Side-chain replacements in a nanobody designed against guanylate kinase

Target, guanylate kinase from leotiomyceta: MASELPTDRRPLVISGPSGVGKGTLFKLLFQRHPDTFTLSVSHTTRGPRAGEQDGVDYHYVTKDAFRDLIAHDGFVEHAQFGDNLYGTSKKTIADQTAKGKVVVLDIEMEGVKQVQKSDMDARYVFVAPPSADELERRLRGRGTESEASIQKRLTQAKVELAYAETGVHDKVIINEDLETAYKELEDFVYKA

Starting nanobody, numbered sequentially along the chain: DVQLVESGGGVVQPGGSLRLSCVASGYPVSRLSVGWYRQAPGKEREKVAHINILLVTTYADSAKGRFTISRDESKNTVYLQMNSLRPEDTAAYYCRATNLPTRASYWGQGTLVTVSS

Backbone model:
């Protein structure tokens, strides 16, 4: 396992449709390179779900606190999803970068657009499903979502793929086999 | 690598129909974004229809309501059903496939469609 820093140490923006494959990929990256990468833990206005911890999964804040950060230009990107706000703190990125870490941003499409328009120089990876059928199967396999929620996520995934097709990402990975997809991610990240 | 072969072109009267086929080999068509393009003599090649790996379709304004793009994974083929054909649809029609992860793009050799009054 490479424990060295990659040559390209710019922030790594990872995006892709809702699903466990993206999260699993970057968790493997952290596990196999424990001193190299760090997640930029996003701020959110939604409440924590069972098993989530403040400062680990998200920084859980009130809507007022979130809007105050917006007003003081505290985010590199922020977006609304459903009734809740999500954002990536400039301070979190700066603090981790100063520690010599490669900061990983796990953000959705509107956030990707914002970072691309910002003065932050980053690398962009999109994680795609192997097919429409497999995407639907993965979303339904969670077992806890309404049909309306599943249809909304399917519609959003199609929009996200259309955006990826415009060529804005540095790397696109089709996540069919986890170890194969992880190897592609690792190879990309450590590429000089 | 990926090879694309178009077929189904020909001569048809205005108001007629044709179905174009784009057979891919060397790679699953389900993993490609595939578009149909056309080029009339003296004109630039223009996109007519497109289908991506999640089966999202898009059409040029000139094709909407008359043309339908579809994919048959068992035959590794993308189709363009062209109905209500007009003389201005006369062109060479080309299939283009894009492998999104590699950003590689592939073109077929084309098939001629002539709509004569």
């Amino acid at each position: 396992m490479a424990s060295e820093l990659p040559t390209d140490r710019r922030p790594l923006v990872i995006s892709g449709p809702s699903g466990v494959g993206k999260g699993t990929l970057f968790k493997l990256l952290f596990q196999r390179h424990p001193d190299t990468f760090t997640l930029s833990v996003s701020h959110t206005t939604r409440g924590p779900r069972a098993g989530e911890q403040d400062g680990v999964d998200y920084h859980y804040v009130t809507k007022d606190a979130f809007r105050d950060l917006i007003a003081h230009d505290g985010f590199v990107e922020h977006a609304q999803f459903g009734d809740n706000l999500y954002g990536t703190s400039k301070k979190t990125i700066a603090d981790q970068t100063a520690k010599g870490k490669v900061v990983v941003l796990d953000i959705e499409m509107e956030g990707v657009k914002q970072v691309q328009k910002s003065d932050m120089d980053a690398r962009y990876v999109f994680v795609a499903p192997p097919s429409a059928d497999e995407l639907e199967r993965r979303l339904r396999g969670r077992g806890t979502e309404s049909e309306a929620s599943i249809q909304k996520r399917l519609t959003q995934a199609k929009v996200e793929l259309a955006y990826a097709e415009t060529g804005v990402h540095d790397k696109v990975i089709i996540n069919e086999d986890l170890e194969t997809a992880y190897k592609e991610l690792e190879d990309f990240v450590y590429k000089a | 690598d990926v090879q694309l072969v178009e077929s189904g072109g020909g001569v048809v009267q205005p108001g007629g129909s044709l179905r174009l086929s784009c057979v891919a080999s060397g790679y699953p068509v389900s993993r490609l974004s595939v578009g149909w393009y056309r080029q009339a003599p003296g004109k630039e090649r223009e996109k007519v229809a497109h289908i991506n790996i999640l089966l999202v379709t898009t059409y040029a304004d000139s094709a909407k309501g008359r043309f339908t793009i579809s994919r048959d994974e068992s035959k590794n083929t993308v189709y363009l059903q062209m109905n209500s054909l007009r003389p201005e649809d006369t062109a060479a029609y080309y299939c283009r496939a894009t492998n999104l992860p590699t950003r590689a793009s592939y073109w077929g050799q084309g098939t001629l469609v002539t709509v004569s009054s």

All structures and binding effects here are model predictions, so experiments might show otherwise.

1. P101→I replaces a proline in the binder's CDR3 that rests on the target's strand residues V172 and I174. Against the target, this mutant is predicted to perform worse than the starting design, which remains the current lead. It has no reliable bound structure, so its contacts are unknown. Isoleucine is also nonpolar, which suggests that proline contributes shape or loop rigidity as well.

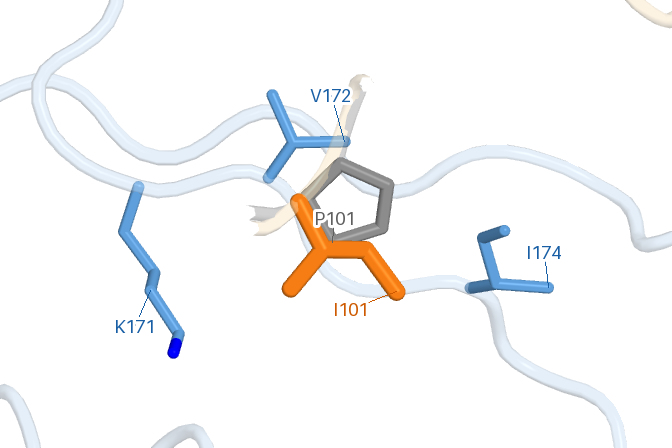
P101→I, with the old side chain in gray, the new one in orange, and target K171, V172 and I174 in blue. In every panel, a dashed line is a polar contact in that particular model; some don't hold up in repeat predictions, and the text doesn't count them.

2. R31→T/N52→L/V56→S alters CDR1 and CDR2. Binder R31 forms a salt bridge with target E176, N52 lies against target L161 and hydrogen-bonds to E165, and V56 contacts target K158. With these replacements in place, the binder is expected to underperform the current lead by a wide margin. It cannot be placed on the target with confidence. Losing the charge pair and hydrogen bond is a plausible cause, but the three effects cannot be separated.

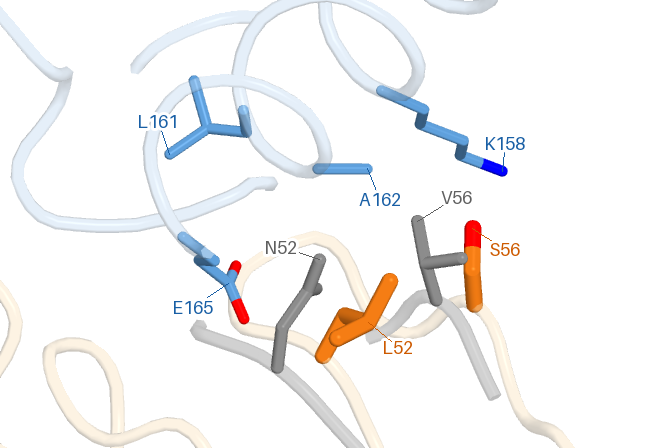
N52→L/V56→S beside target K158, L161, A162 and E165.

3. S33→K replaces a CDR1 serine that hydrogen-bonds to E165 on a target helix. When lysine is put here, predicted affinity rises, and the mutant becomes the current lead. K33 lies against E165 and forms a salt bridge with it, so a long, positive side chain probably suits this carboxylate better than a short hydroxyl. The gain comes even though binder E73 now sits near the like-charged target D133.

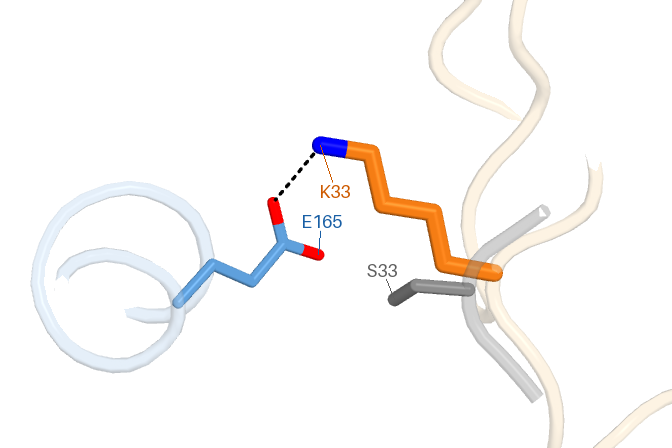
S33→K beside target E165.

4. K33→L/N52→T/L54→F changes two binder residues that bond to target E165, along with a CDR2 leucine nestled among target P129, A132, L135, A157, K158 and L161. The computed result is a large regression from the current lead. No dependable binding arrangement emerges. Leucine cannot keep the salt bridge, threonine may not reach E165, and phenylalanine may fit poorly; any of these could contribute.

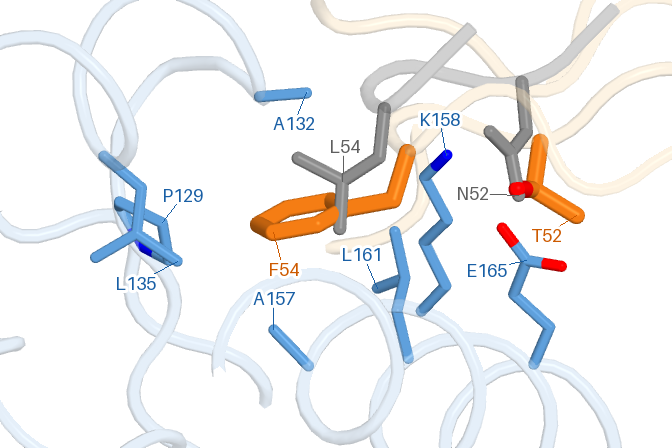
N52→T/L54→F among target P129, A132, L135, A157, K158, L161 and E165.

5. V56→T replaces the CDR2 valine that leans on K158 of the target helix. Introduced into this binder, it is a predicted improvement for binding and is carried forward. T56 only grazes K158, so the contacts do not explain the gain. A polar side chain of similar size may simply be more comfortable at this edge of the interface.

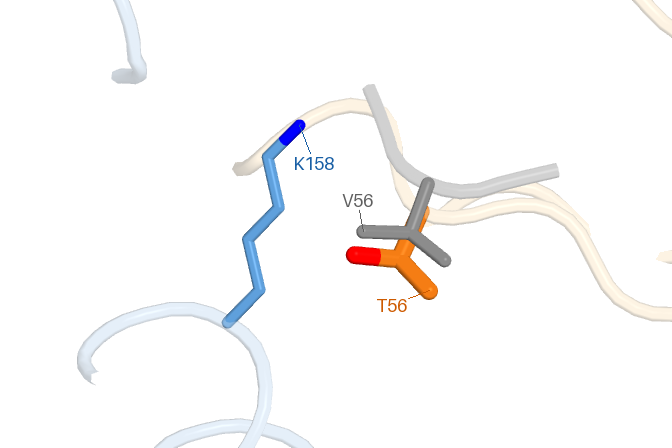
V56→T beside target K158.

6. T58→E puts a negative charge at a CDR2 position with no lasting target contact. Against the target, the mutant is modelled as roughly on par with the current lead, and it is not kept. E58 also finds no steady partner, which probably accounts for the lack of effect.

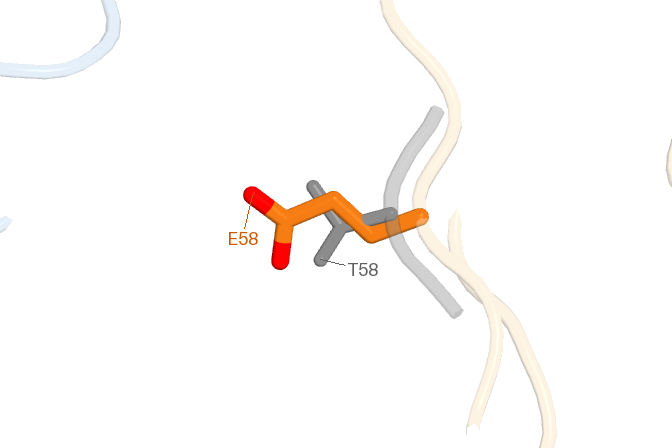
T58→E, with no target residue near enough to draw.

7. S30→Q lengthens a CDR1 residue that just brushes P130 in a target loop. With glutamine in place, the binder approximately matches the current lead in predicted binding, and serine stays. Q30 makes the same glancing contact, so the extra length apparently gains nothing.

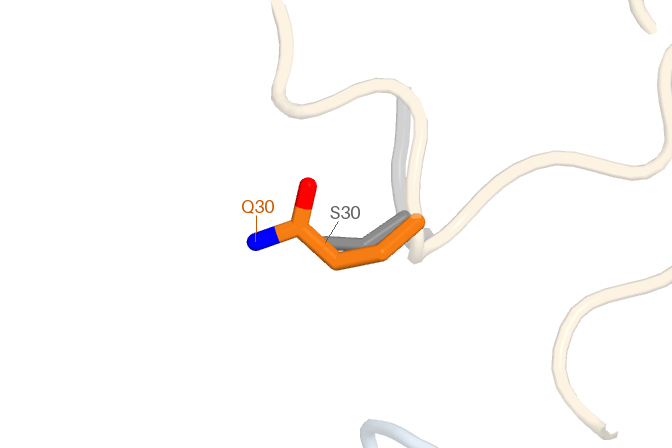
S30→Q, with no target residue within drawing range.

8. K33→S restores the original serine in place of the lysine paired with target E165. When serine is put back, computed affinity falls, and the current lead keeps its lysine. A hydrogen bond to E165 is all that remains in place of the salt bridge and packing. This agrees with mutant 3 and supports a preference for positive charge here.

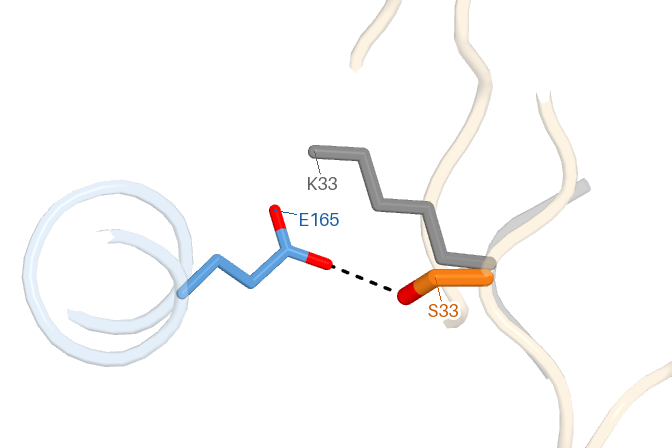
K33→S beside target E165.

9. L55→D/T58→E/T98→I replaces a CDR2 leucine that contacts target A132 and two threonines, in CDR2 and CDR3, that have no steady target partner. The prediction is an improvement on the current lead, and all three replacements are adopted. D55 only skims A132, E58 and I98 make no lasting contact, and binder L54 gains a contact with target S131. A small resettling of CDR2 may be responsible. T58→E alone is neutral in mutant 6, which points toward the other two replacements without singling out either.

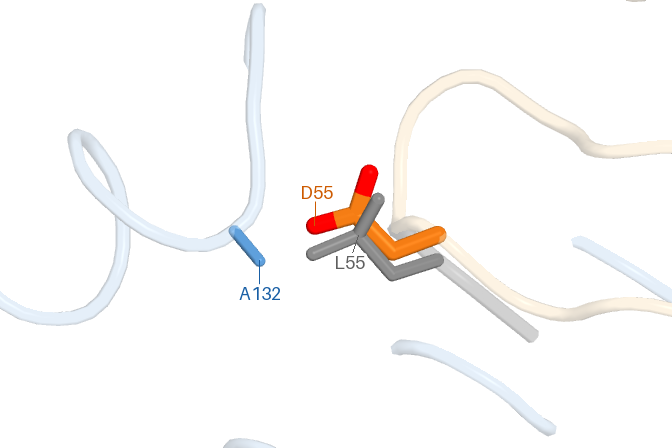
L55→D beside target A132.

10. A104→P changes a CDR3 alanine that does not consistently touch the target. In this binder, the replacement is a severe predicted setback relative to the current lead. The mutant's position on the target is uncertain, and no direct contact of the alanine explains the loss. Proline restricts the backbone and removes an amide hydrogen, so it may distort the loop carrying binder L100, P101 and R103.

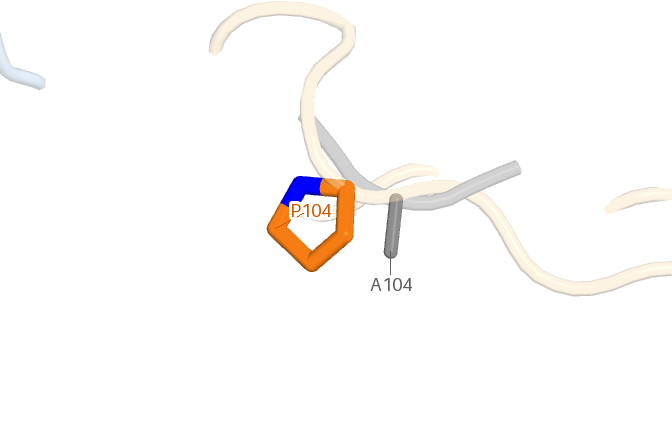
A104→P, with no target residue close enough to show.

11. N52→I replaces the CDR2 asparagine that sits against target L161 and E165 and hydrogen-bonds to the latter. Against the target, this mutant is predicted to perform far worse than the current lead. It yields no trustworthy complex. Isoleucine's side chain cannot donate a hydrogen bond, and its branching may crowd the helix. Because N52 changes alone here, its loss may also contribute to the results of mutants 2 and 4.

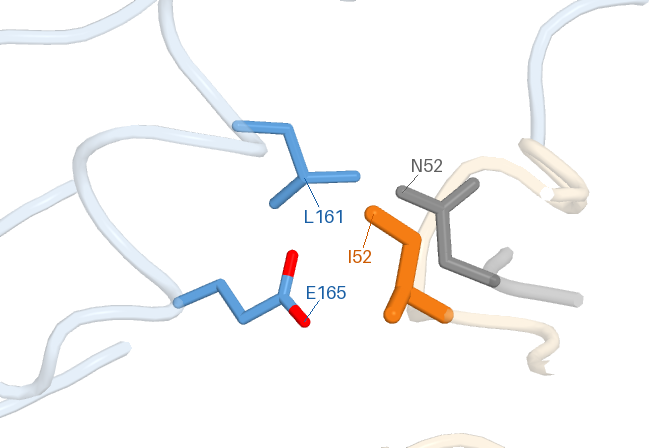
N52→I beside target L161 and E165.

12. L54→F enlarges the CDR2 leucine surrounded by target loop residues P129 and S131 and helical residues A132, A157, K158 and L161. With phenylalanine in place, the modelled binder falls far short of the current lead. F54 touches the same residues, so the contacts alone do not explain the drop. The likely difference is fit, with a broad, rigid ring occupying a hollow better suited to leucine.

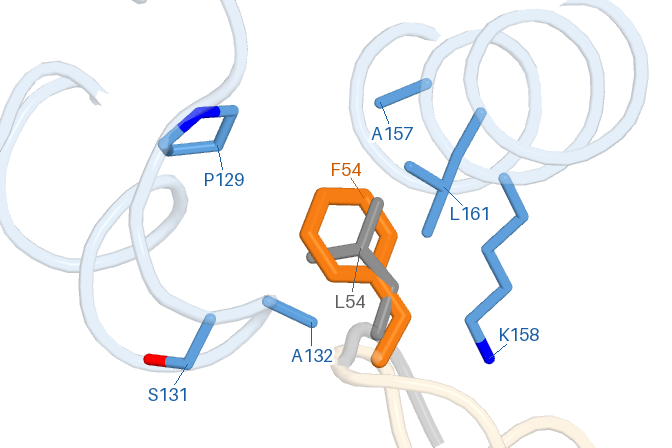
L54→F among target P129, S131, A132, A157, K158 and L161.

13. S30→L/R31→W/L54→V changes the binder serine near target P130, the arginine paired with target E176, and the leucine in that hollow. When these go into the current lead, predicted affinity falls sharply. The new contacts cannot be assigned reliably. Tryptophan cannot form the salt bridge and valine may underfill the hollow, although the share of each replacement is unknown.

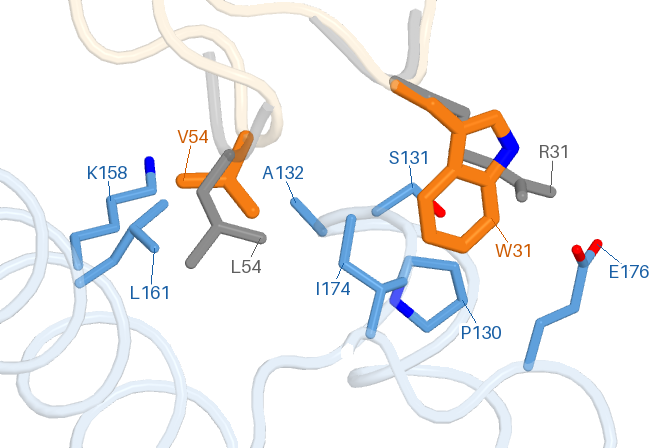
R31→W/L54→V, overlaid on the earlier design's pose, with target P130, S131, A132, K158, L161, I174 and E176.

14. K33→R/N52→Y/I53→V replaces the binder's two polar partners of target E165 and a CDR2 isoleucine that rests on target L161. The computed outcome is a steep regression from the current lead. No convincing bound arrangement is found. Arginine keeps the charge and valine stays nonpolar, making the bulky tyrosine a reasonable suspect in light of mutant 11, but this combination does not isolate it.

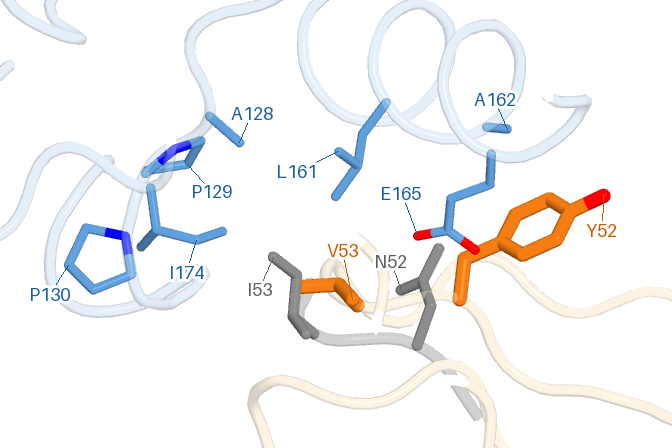
N52→Y/I53→V among target A128, P129, P130, L161, A162, E165 and I174.

15. L100→F enlarges a CDR3 leucine that contacts target E165 on the helix and V172 on the strand. Introduced into the current lead, it is an expected setback for binding. F100 keeps both partners and also reaches target L161 and A164. The wider contact evidently does not mean a better fit, perhaps because the ring crowds the helix near binder K33 and N52.

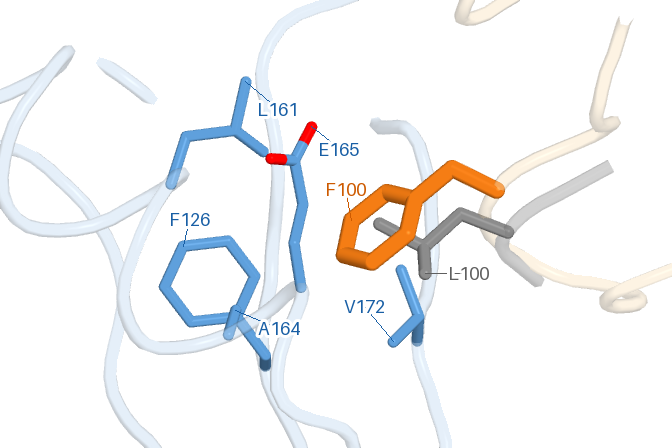
L100→F beside target F126, L161, A164, E165 and V172.

16. R103→L replaces a CDR3 arginine that lies on G167 in a target loop and hydrogen-bonds to the backbone of target H169. Against the target, this mutant is predicted to perform worse than the current lead. L103 makes no sustained contact, probably because it is shorter and its side chain has no hydrogen-bond donor.

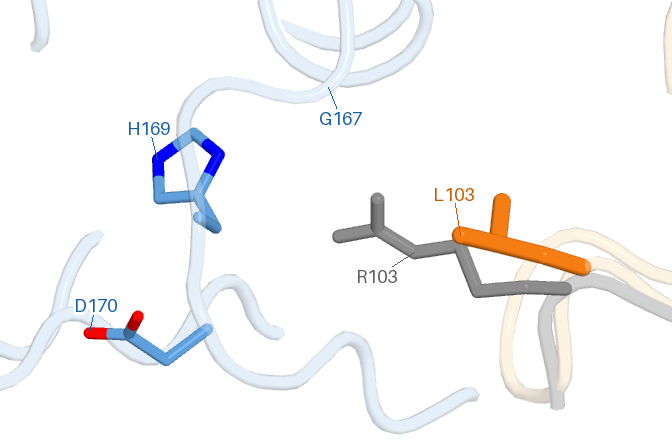
R103→L beside target G167, H169 and D170.

The best design overall is mutant 9, which differs from the start by S33→K/L55→D/V56→T/T58→E/T98→I. It is predicted to bind far better than the starting nanobody, and its interface is modelled with moderate confidence.

Final sequence: DVQLVESGGGVVQPGGSLRLSCVASGYPVSRLKVGWYRQAPGKEREKVAHINILDTTEYADSAKGRFTISRDESKNTVYLQMNSLRPEDTAAYYCRAINLPTRASYWGQGTLVTVSS

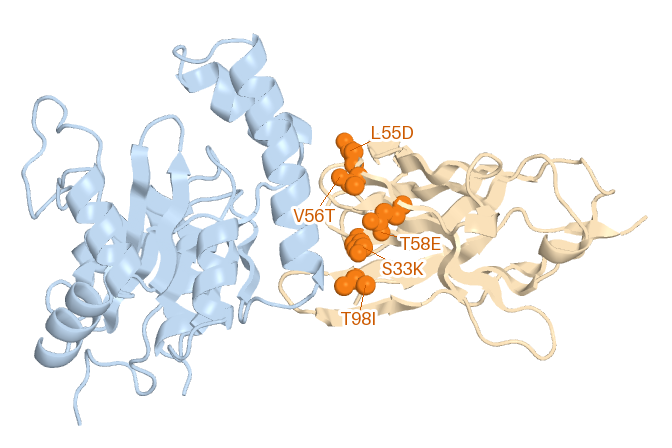
The whole final complex, with the target in pale blue, the binder in pale orange, and side chains that differ from the start as orange spheres.

The predictions favor a binder that meets target E165 with both a lysine at position 33 and an asparagine at 52, and that places a leucine at 54 in the hollow lined by target P129, A132, A157 and L161. Binder I53 adds nonpolar contact with target L161, and R31 pairs with target E176, although neither is tested alone. In CDR3, the favored residues are leucine at 100 and proline at 101 against the target strand, with arginine at 103 reaching the backbone of target H169. The rim accepts polar side chains: threonine is preferred to valine at 56, positions 30 and 58 tolerate glutamine and glutamate respectively, and D55 and I98 are supported only as part of a combination. The predictions argue against phenylalanine at 54 or 100, isoleucine at 101, nonpolar replacements for the hydrogen-bond donors at 52 and 103, and proline at 104.